# Side-chain changes at a nanobody interface with a helix, strand and loop surface

The surface that the binder covered ran from a charged helix, across short strands with exposed nonpolar side chains, to the neighbouring loops. It belonged to a target listed as "Flagellin, PadR, transcription factor, DNA.8A", and the sequence used may be a single domain of that protein. The binder was a 120-residue nanobody (VHH). All structures and changes in binding described here were computed, not measured.

Target sequence: MRKDIPLHQYPKDVQIATHMIGLNYKRPYIRHGRRYYKPYRNYFCSALSGPDYETLRKMEKKGYVVSGKPGEKGIYFWMTREGLDWLGEKIRIRIHDPRD

Starting nanobody: QVQLQESGGGLVQPGGSLRLSCTASESNGKQRARGWYRQISGKERELVARIRIYIPSTDYSDSVKGRFTITRDNTKNTVYLQMNSLKRGDTAVYYCNAAFLHGGSVHQIWGQGTQVTVSS

In silico complex, binder last:
């Protein structure tokens, strides 16, 4: 993945995934020439329909996220380890497991 | 601590059927998905089937679509894998799996595995 591509120019699934783990607010750090990130959060609350929901459902079919119980605020999704690895490949960042 | 108990494996002839069961020791609100993986000798563990807890949908690997069916009985905390039209290539150790949310991480829990052998 080209490292000079602005985040908003990535596909919608990559944009949602970066938002889920807070990369839109925090920058990755560099060690020994590699970029790393440890997510301080992991979630996305989606409406039960619409383009975000459809994107997240496709990601779930691929094993990149799991979903929770639908509620009044919508439905929560969380990135899996497989999803974090997929995202890291797309944006060339080593993504650690989220904080507890 | 949630534990998974598998049963139903064994020896069967090609074209035969088996039903695997996987019971969780407890149910809680953190469970997100249940499924089955298999490890064919000399290969990496691969997904066979997955069922989601809160959005009723299933996934199957291409190699088993139309032959295997995953179902869930919530009252017994049990998922089943009905395996029909078995082939020699389905011979593997089958592992049940559950995905749980813990803090900000998704954890997977595995059963001990059950052998399925398809031979003439």
């Amino acid at each position: 993945m080209r490292k000079d591509i602005p985040l908003h120019q990535y596909p919608k699934d990559v944009q949602i995934a970066t938002h889920m783990i807070g990369l839109n607010y925090k920058r990755p750090y560099i060690r020994h020439g590699r970029r790393y990130y440890k997510p301080y959060r992991n979630y996305f609350c989606s409406a039960l329909s619409g383009p975000d929901y459809e994107t997240l459902r496709k990601m779930e079919k691929k094993g990149y996220v799991v979903s929770g119980k639908p509620g009044e605020k919508g439905i929560y999704f969380w990135m899996t380890r497989e999803g974090l690895d997929w995202l890291g490949e797309k944006i060339r960042i080593r993504i650690h497991d989220p904080r507890d | 601590q949630v534990q998974l108990q598998e049963s139903g494996g064994g020896l069967v002839q090609p074209g035969g059927s088996l039903r695997l069961s996987c019971t969780a020791s407890e149910s809680n609100g953190k469970q997100r998905a249940r499924g089955w993986y298999r490890q064919i000798s000399g290969k990496e563990r691969e997904l066979v089937a997955r069922i989601r807890i809160y959005i009723p949908s299933t996934d199957y690997s291409d190699s088993v679509k139309g032959r295997f069916t995953i179902t869930r009985d919530n009252t017994k905390n049990t998922v089943y894998l009905q395996m029909n039209s078995l082939k020699r290539g389905d011979t593997a150790v089958y592992y049940c799996n559950a995905a749980f949310l813990h803090g900000g991480s998704v954890h997977q829990i595995w059963g001990q595995g059950t052998q399925v052998t398809v031979s003439s």

Residues are numbered sequentially along each chain, not by an antibody scheme. In the starting model, the binder's CDR2 loop lay against the target's helix at Arg57, Glu60 and Lys61 and extended to Ser67, Gly68, Lys69 and Ile75. CDR1 and CDR3 shared the target's Val66 and Trp78, and CDR3 also reached Asn42, Met79, Thr80 and Glu82. Each mutant was made from, and compared with, the best design so far, called the incumbent. Mutations always refer to the binder.

## 1. Val106→Ile

The Val106→Ile mutant, altered in CDR3, ranked lower than the starting design. Valine had packed against the target's Val66, Trp78, Met79 and Thr80, whereas the mutant could not be placed reliably on the target. Isoleucine is only one carbon larger, which suggests a snug site with little spare room. Valine was retained.

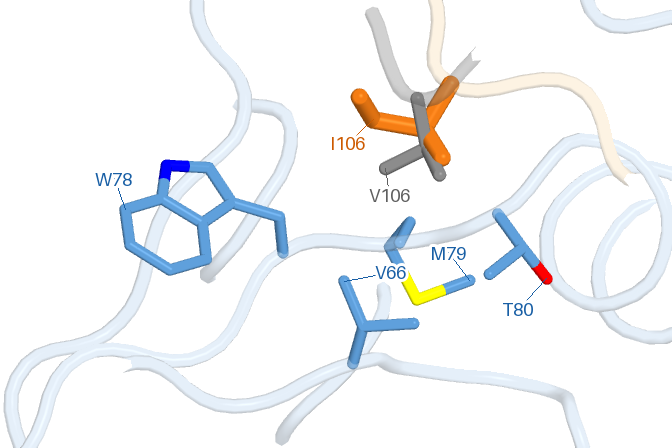
Val106→Ile near target Val66, Trp78, Met79 and Thr80, with the old side chain in gray, the new one in orange and the target's residues in blue. Dashes in these pictures mark polar contacts in a single prediction; a bond that most other predictions lack is treated as absent in the text.

## 2. Tyr54→Phe

Predicted affinity fell sharply with Tyr54→Phe in CDR2. The tyrosine had rested on the target's Gly68 and Lys69, and without its hydroxyl no dependable binding arrangement emerged. A polar tip may suit this loop, but no hydrogen bond from the hydroxyl had been seen, so the contacts did not account for the size of the loss. The mutation was discarded.

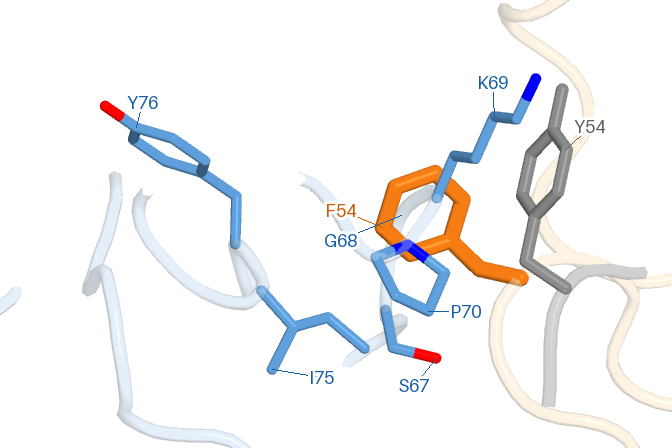
Tyr54→Phe laid onto the earlier design's pose, with target Ser67, Gly68, Lys69, Pro70 and Ile75.

## 3. Gly104→Asn

Gly104→Asn in CDR3 gave a large predicted gain. Glycine had offered only a backbone hydrogen bond to the target's Asn42. Asparagine kept that bond, packed against Arg41 and formed hydrogen bonds to the backbone of Tyr40 and Arg99. Elsewhere, binder Arg50 bonded to the backbone of target Val65, and binder Arg52 settled against target Arg57.

Loops often leave backbone groups free, and a short amide side chain is well suited to pairing with them. Asparagine probably helped by engaging two target loops at once. This mutant became the incumbent.

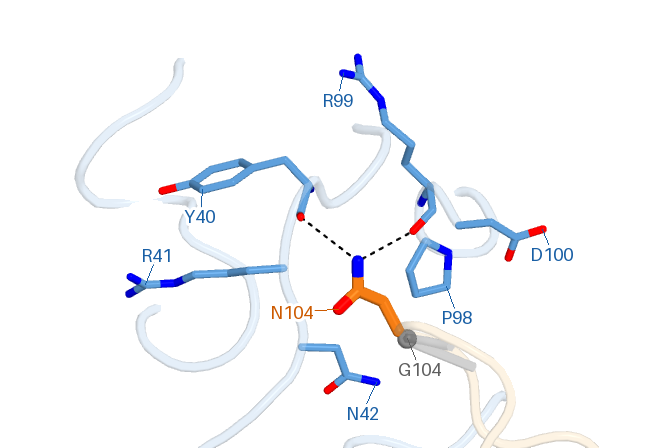
Gly104→Asn with target Tyr40, Arg41, Asn42, Pro98, Arg99 and Asp100.

## 4. Ser57→Ile

With Ser57→Ile in CDR2, the design ranked far worse. Serine had only grazed the target's Arg57 in the incumbent, and isoleucine did no more. Meanwhile, binder Arg50 and Asn104 lost their hydrogen bonds to the backbone of target Val65 and Tyr40, respectively. In these surroundings, the added bulk appeared to disturb the interface without earning any packing. The incumbent stood.

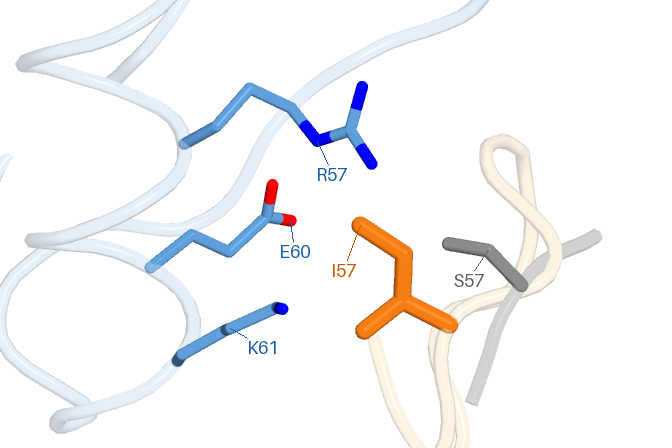
Ser57→Ile beside target Arg57, Glu60 and Lys61.

## 5. Arg52→Trp and Ser105→Ile

Combining Arg52→Trp in CDR2 with Ser105→Ile in CDR3 produced a large predicted loss. Arg52 had formed a salt bridge with the target's Glu60 and a hydrogen bond with Ser67, while lying against the like-charged Arg57. Ser105 had made only glancing contact with target Pro98 and Asp100.

The modelling did not settle on a trustworthy complex for this mutant. A rigid indole may have fitted poorly among the polar groups around position 52, but the effects of the two mutations could not be separated. Neither was kept.

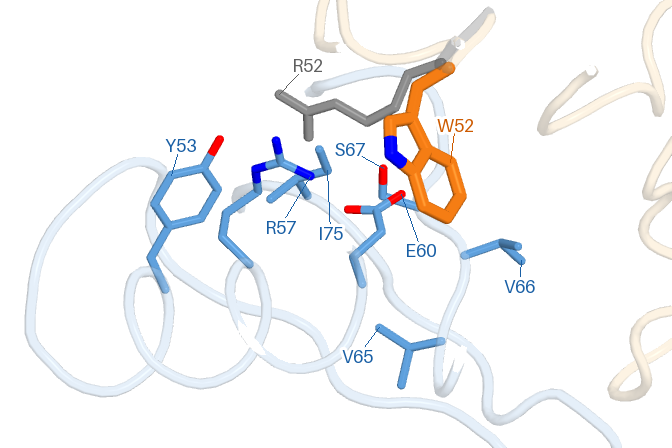
Arg52→Trp laid onto the earlier design's pose, with target Tyr53, Arg57, Glu60, Val66, Ser67 and Ile75.

## 6. Arg32→Ser

Arg32→Ser in CDR1 lowered the ranking. Arginine had packed on the target's Val66 and Trp78. Serine still touched Val66 and bonded to the backbone of Ser67, but no longer reached Trp78. Binder Leu47 gained contact with target Lys61 and Lys62, while binder Arg52 lost its bond to Ser67. The new contacts apparently did not make up for these losses, which suggested a need for reach at position 32. Arginine stayed.

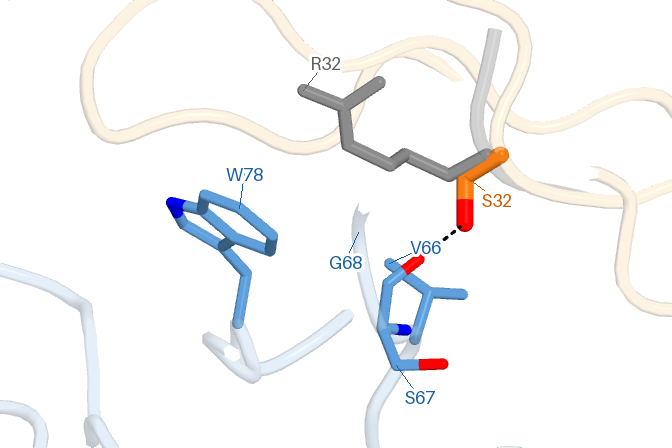
Arg32→Ser with target Val66, Ser67, Gly68 and Trp78.

## 7. Ile53→Val

The ranking was essentially unchanged by Ile53→Val in CDR2. Neither side chain made lasting contact with the target, so trimming a carbon plausibly mattered little. Binder Asn104 gained packing on target Pro98, and binder Arg50 lost its bond to the Val65 backbone, with no clear net effect. The mutation was not carried forward.

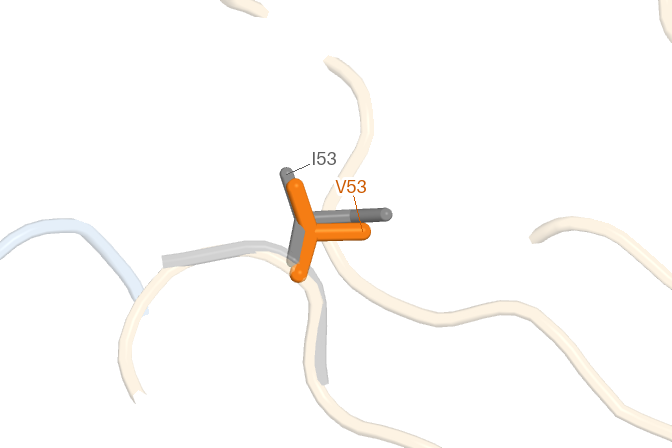
Ile53→Val, with no target residue close enough to be drawn.

## 8. Ser57→Trp

Predicted affinity dropped steeply for Ser57→Trp. Unlike serine, tryptophan packed against the target's Tyr53 and Arg57. However, binder Arg32 came off target Val66, Arg52 came off Arg57, and Arg50 lost its bond to the Val65 backbone. The large ring seemed to win local contact by displacing other parts of the binder. The Asn104 design remained the incumbent.

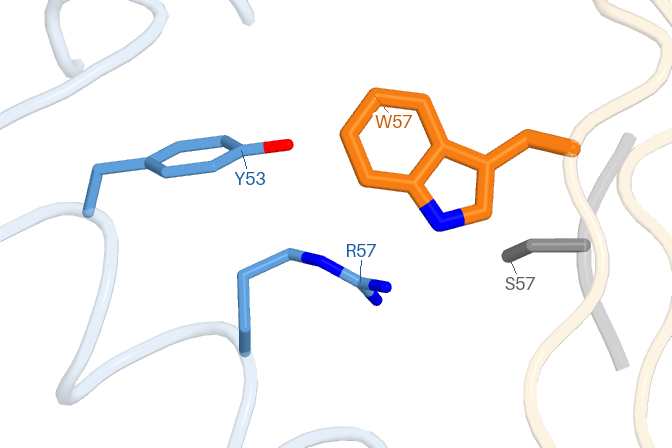
Ser57→Trp with target Tyr53 and Arg57.

## 9. Tyr54→Ile

The Tyr54→Ile mutant ranked far below the incumbent. Tyrosine had lain on the target's Gly68 and Lys69, and with isoleucine the binder's placement became uncertain. A flat ring can lie close to a glycine backbone in a way that a branched chain cannot. Since phenylalanine had also fared badly, however, ring shape alone was not a sufficient explanation. Tyrosine was retained.

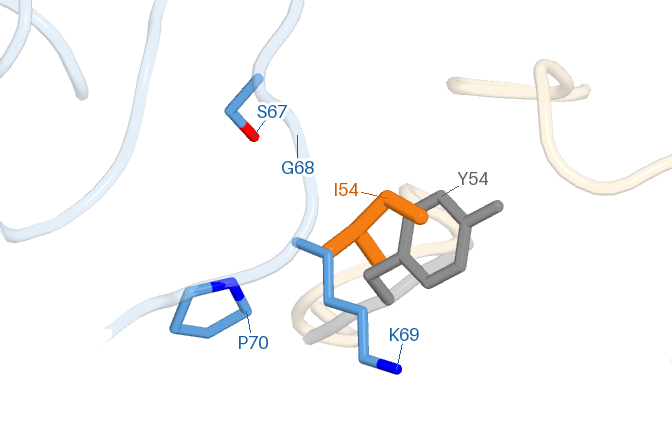
Tyr54→Ile laid onto the earlier design's pose, with target Ser67, Gly68, Lys69 and Pro70.

## 10. Arg52→Ser

Predicted affinity rose with Arg52→Ser. Serine replaced the salt bridge to the target's Glu60 with a hydrogen bond, kept a bond to Ser67 and removed a positive charge from beside target Arg57. Binder Ile55 gained packing on that arginine, and the backbone of binder Thr58 bonded to target Lys61. Three other interactions disappeared: binder Arg50 with the Val65 backbone, Asp59 with Arg57, and Gln108 with Glu82.

A salt bridge can be worth little when it brings like charges together. Serine probably satisfied the same polar partners with less repulsion and crowding. This mutant became the incumbent.

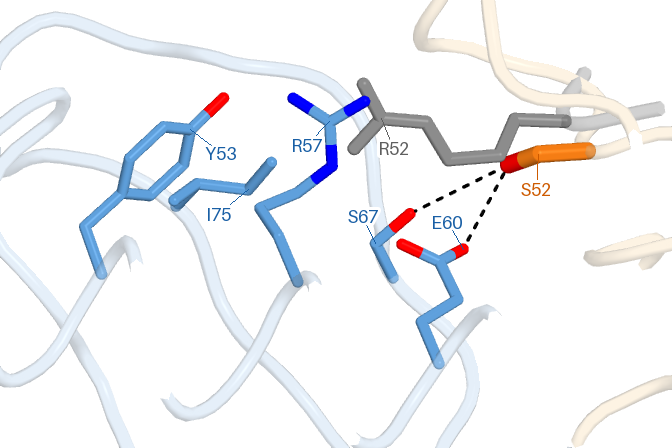
Arg52→Ser with target Tyr53, Arg57, Glu60, Ser67 and Ile75.

## 11. Ser52→Leu and Ala99→Gly

A large predicted loss followed from Ser52→Leu together with Ala99→Gly in CDR3. Leucine packed on the target's Glu60 but could not reproduce serine's hydrogen bonds to Glu60 and Ser67, and binder Thr58 lost its bond to Lys61. Glycine gave up alanine's faint contact with target Val66 and may have loosened CDR3. Covering a carboxylate with a nonpolar group was a plausible cost, although neither mutation was tested alone. Both were dropped.

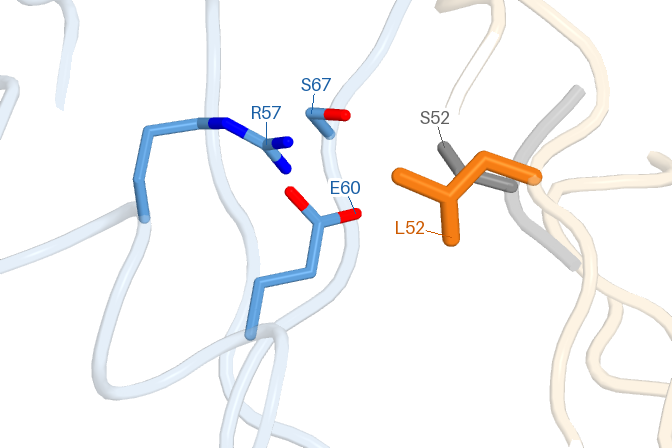
Ser52→Leu with target Arg57, Glu60 and Ser67.

## 12. Ile55→Leu and Ser57→Ile

The CDR2 double mutant carrying Ile55→Leu and Ser57→Ile ranked higher. Ile55 had packed on the target's Arg57, Pro70 and Ile75, whereas leucine lay on Ser67, Ile75 and Phe77. At binder position 57, serine's slight contact gave way to isoleucine packing along target Arg57, Glu60 and Lys61, whose carbon stems can support a nonpolar side chain. Binder Arg50 bonded to the Lys61 backbone, Tyr54 reached Pro70 and Asn104 packed on Pro98, although Val106 lost contact with Trp78.

Ser57→Ile alone had ranked far worse in trial 4, when Arg52 and Ile55 were present. Serine at 52, leucine at 55 or both may have made room for it, but the gain could be credited only to the pair of mutations. Both were carried into the new incumbent.

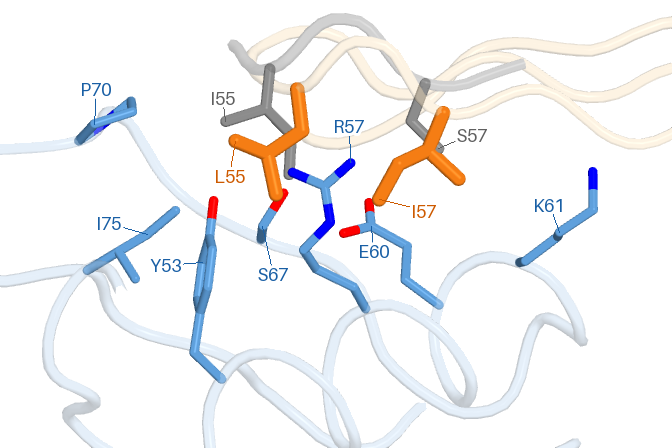
Ile55→Leu and Ser57→Ile with target Tyr53, Arg57, Glu60, Lys61, Ser67, Pro70 and Ile75.

## 13. Arg32→Lys

Arg32→Lys left predicted affinity about where it was. Lysine packed on the target's Val66 and Trp78 just as arginine had. Both have a long carbon stem, so the guanidinium group itself appeared dispensable. The incumbent kept arginine.

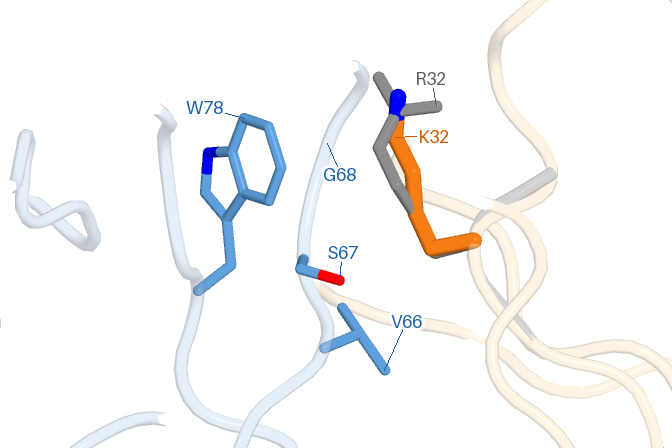
Arg32→Lys with target Val66, Ser67, Gly68 and Trp78.

## 14. Ile57→Tyr

The design ranked worse with Ile57→Tyr. Tyrosine kept the packing on the target's Arg57, Glu60 and Lys61 and added a hydrogen bond to Arg57. However, binder Arg50 and Thr58 lost their bonds to Lys61, and Ser52 lost its bond to Ser67. As with tryptophan earlier, an aromatic ring here seemed to unseat its neighbours. Isoleucine was retained.

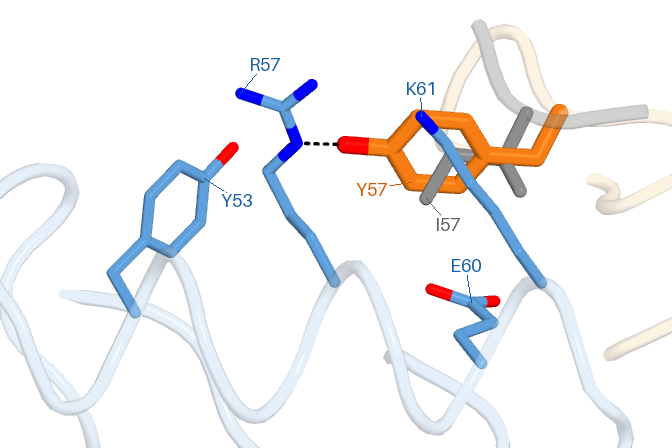
Ile57→Tyr with target Tyr53, Arg57, Glu60 and Lys61.

## 15. Arg32→Trp and Tyr54→Phe

Pairing Arg32→Trp with Tyr54→Phe sent predicted affinity sharply down. Tryptophan kept contact with the target's Val66 and Trp78 and spread onto Ser67 and Gly68. Phenylalanine held only Lys69, where tyrosine had also covered Gly68 and Pro70. Binder Ser52 and Leu55 lost their interactions with Ser67, and Arg50 lost its bond to Lys61.

Tyr54→Phe alone had caused a large predicted loss in an earlier background and may have been sufficient here. The effect of tryptophan remained unresolved, and neither mutation was kept.

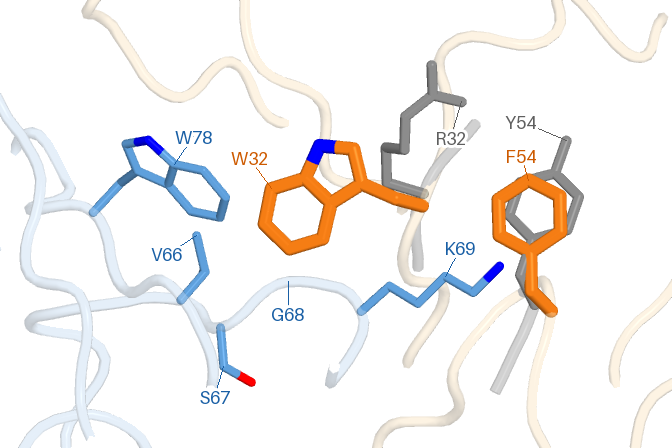
Arg32→Trp and Tyr54→Phe, with the old binder laid onto the new pose, beside target Val66, Ser67, Gly68, Lys69 and Trp78.

## 16. Tyr54→Ala and Leu55→Asn

The mutant bearing Tyr54→Ala and Leu55→Asn ranked much lower. Alanine still touched the target's Gly68 and Lys69 but not Pro70, and asparagine kept Ile75 but not Ser67 or Phe77. Binder Ile57 and Thr58 both lost their hold on Lys61, while Gln108 regained a bond to Glu82. Together, the mutations removed much of CDR2's nonpolar surface, a likely cause of the loss, though their separate shares were unknown. The incumbent was unchanged.

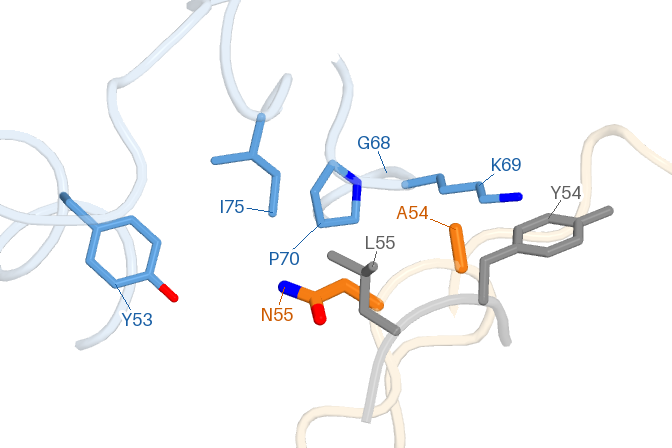
Tyr54→Ala and Leu55→Asn, with the old binder laid onto the new pose, beside target Tyr53, Gly68, Lys69, Pro70 and Ile75.

## 17. Ala33→Glu

Ala33→Glu in CDR1 made no appreciable difference to the ranking. Alanine had just brushed the target's Val66. Glutamate packed against it, but also brought a negative charge close to target Glu60. The added contact and the repulsion may have cancelled. Alanine stayed.

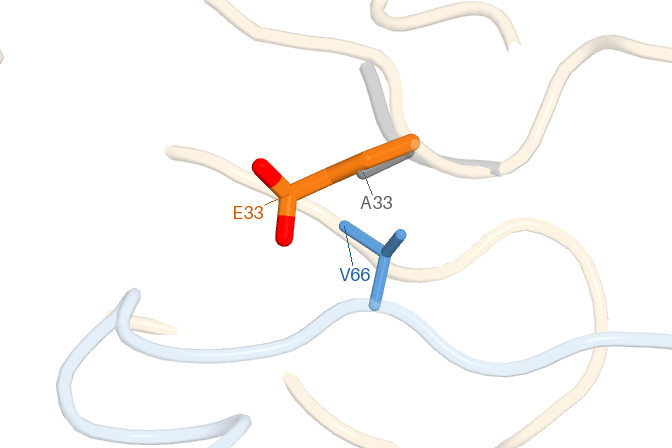
Ala33→Glu beside target Val66.

## 18. Arg32→Leu

The Arg32→Leu mutant ranked about level with the incumbent. Leucine preserved the packing on the target's Val66 and Trp78, while binder Arg50 exchanged its bond to the Lys61 backbone for a salt bridge with Glu82. Taken with the lysine and serine results, this suggested that position 32 needed enough carbon to reach Trp78, and that charge was optional. The mutation was not adopted.

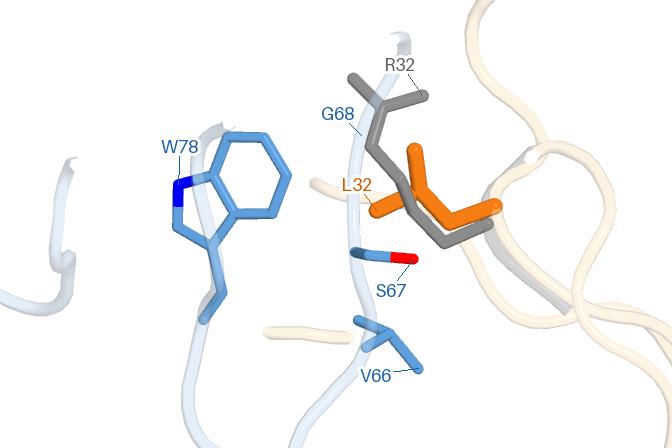
Arg32→Leu with target Val66, Ser67, Gly68 and Trp78.

## The final design

The best design overall was that of trial 12, which carried Arg52→Ser, Ile55→Leu, Ser57→Ile and Gly104→Asn. It ranked far above the starting nanobody, and its interface was predicted with confidence.

Final nanobody: QVQLQESGGGLVQPGGSLRLSCTASESNGKQRARGWYRQISGKERELVARISIYLPITDYSDSVKGRFTITRDNTKNTVYLQMNSLKRGDTAVYYCNAAFLHGNSVHQIWGQGTQVTVSS

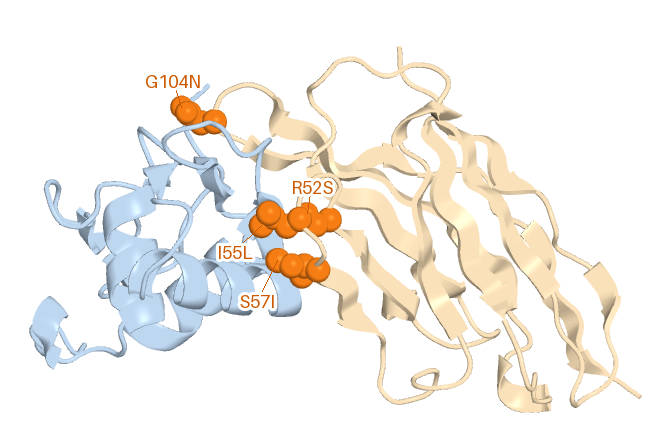
The final complex, with the target in pale blue, the binder in pale orange and the side chains that differ from the start as orange spheres.

## What the predictions favored

Along the target's helix, the predictions favored a small polar residue at binder position 52, with serine bonding to Glu60 and Ser67. Isoleucine at 57 suited the stems of target Arg57, Glu60 and Lys61, but was favored only alongside Ser52 and Leu55. Binder Arg50, Thr58 and Asp59 completed the contact with Lys61.

On the strands and the adjoining loop, the preferred binder residues were tyrosine at 54, over Gly68, Lys69 and Pro70, and leucine at 55, on Ser67, Ile75 and Phe77. The patch formed by target Val66 and Trp78 accepted arginine, lysine or leucine at binder position 32, with Leu101 on Trp78 and Val106 on Val66 and Thr80. At position 104, asparagine linked the target's Asn42 loop to the Arg99 backbone and gave the largest predicted gain.

The predictions disfavored replacing Tyr54, placing tryptophan or tyrosine at 57, shortening 32 to serine and enlarging Val106 to isoleucine. Bulky nonpolar residues at 52 also fared poorly, though only in double mutants. Across this surface, extra contact from one side chain was not favored when it came at the expense of its neighbours' hydrogen bonds and packing.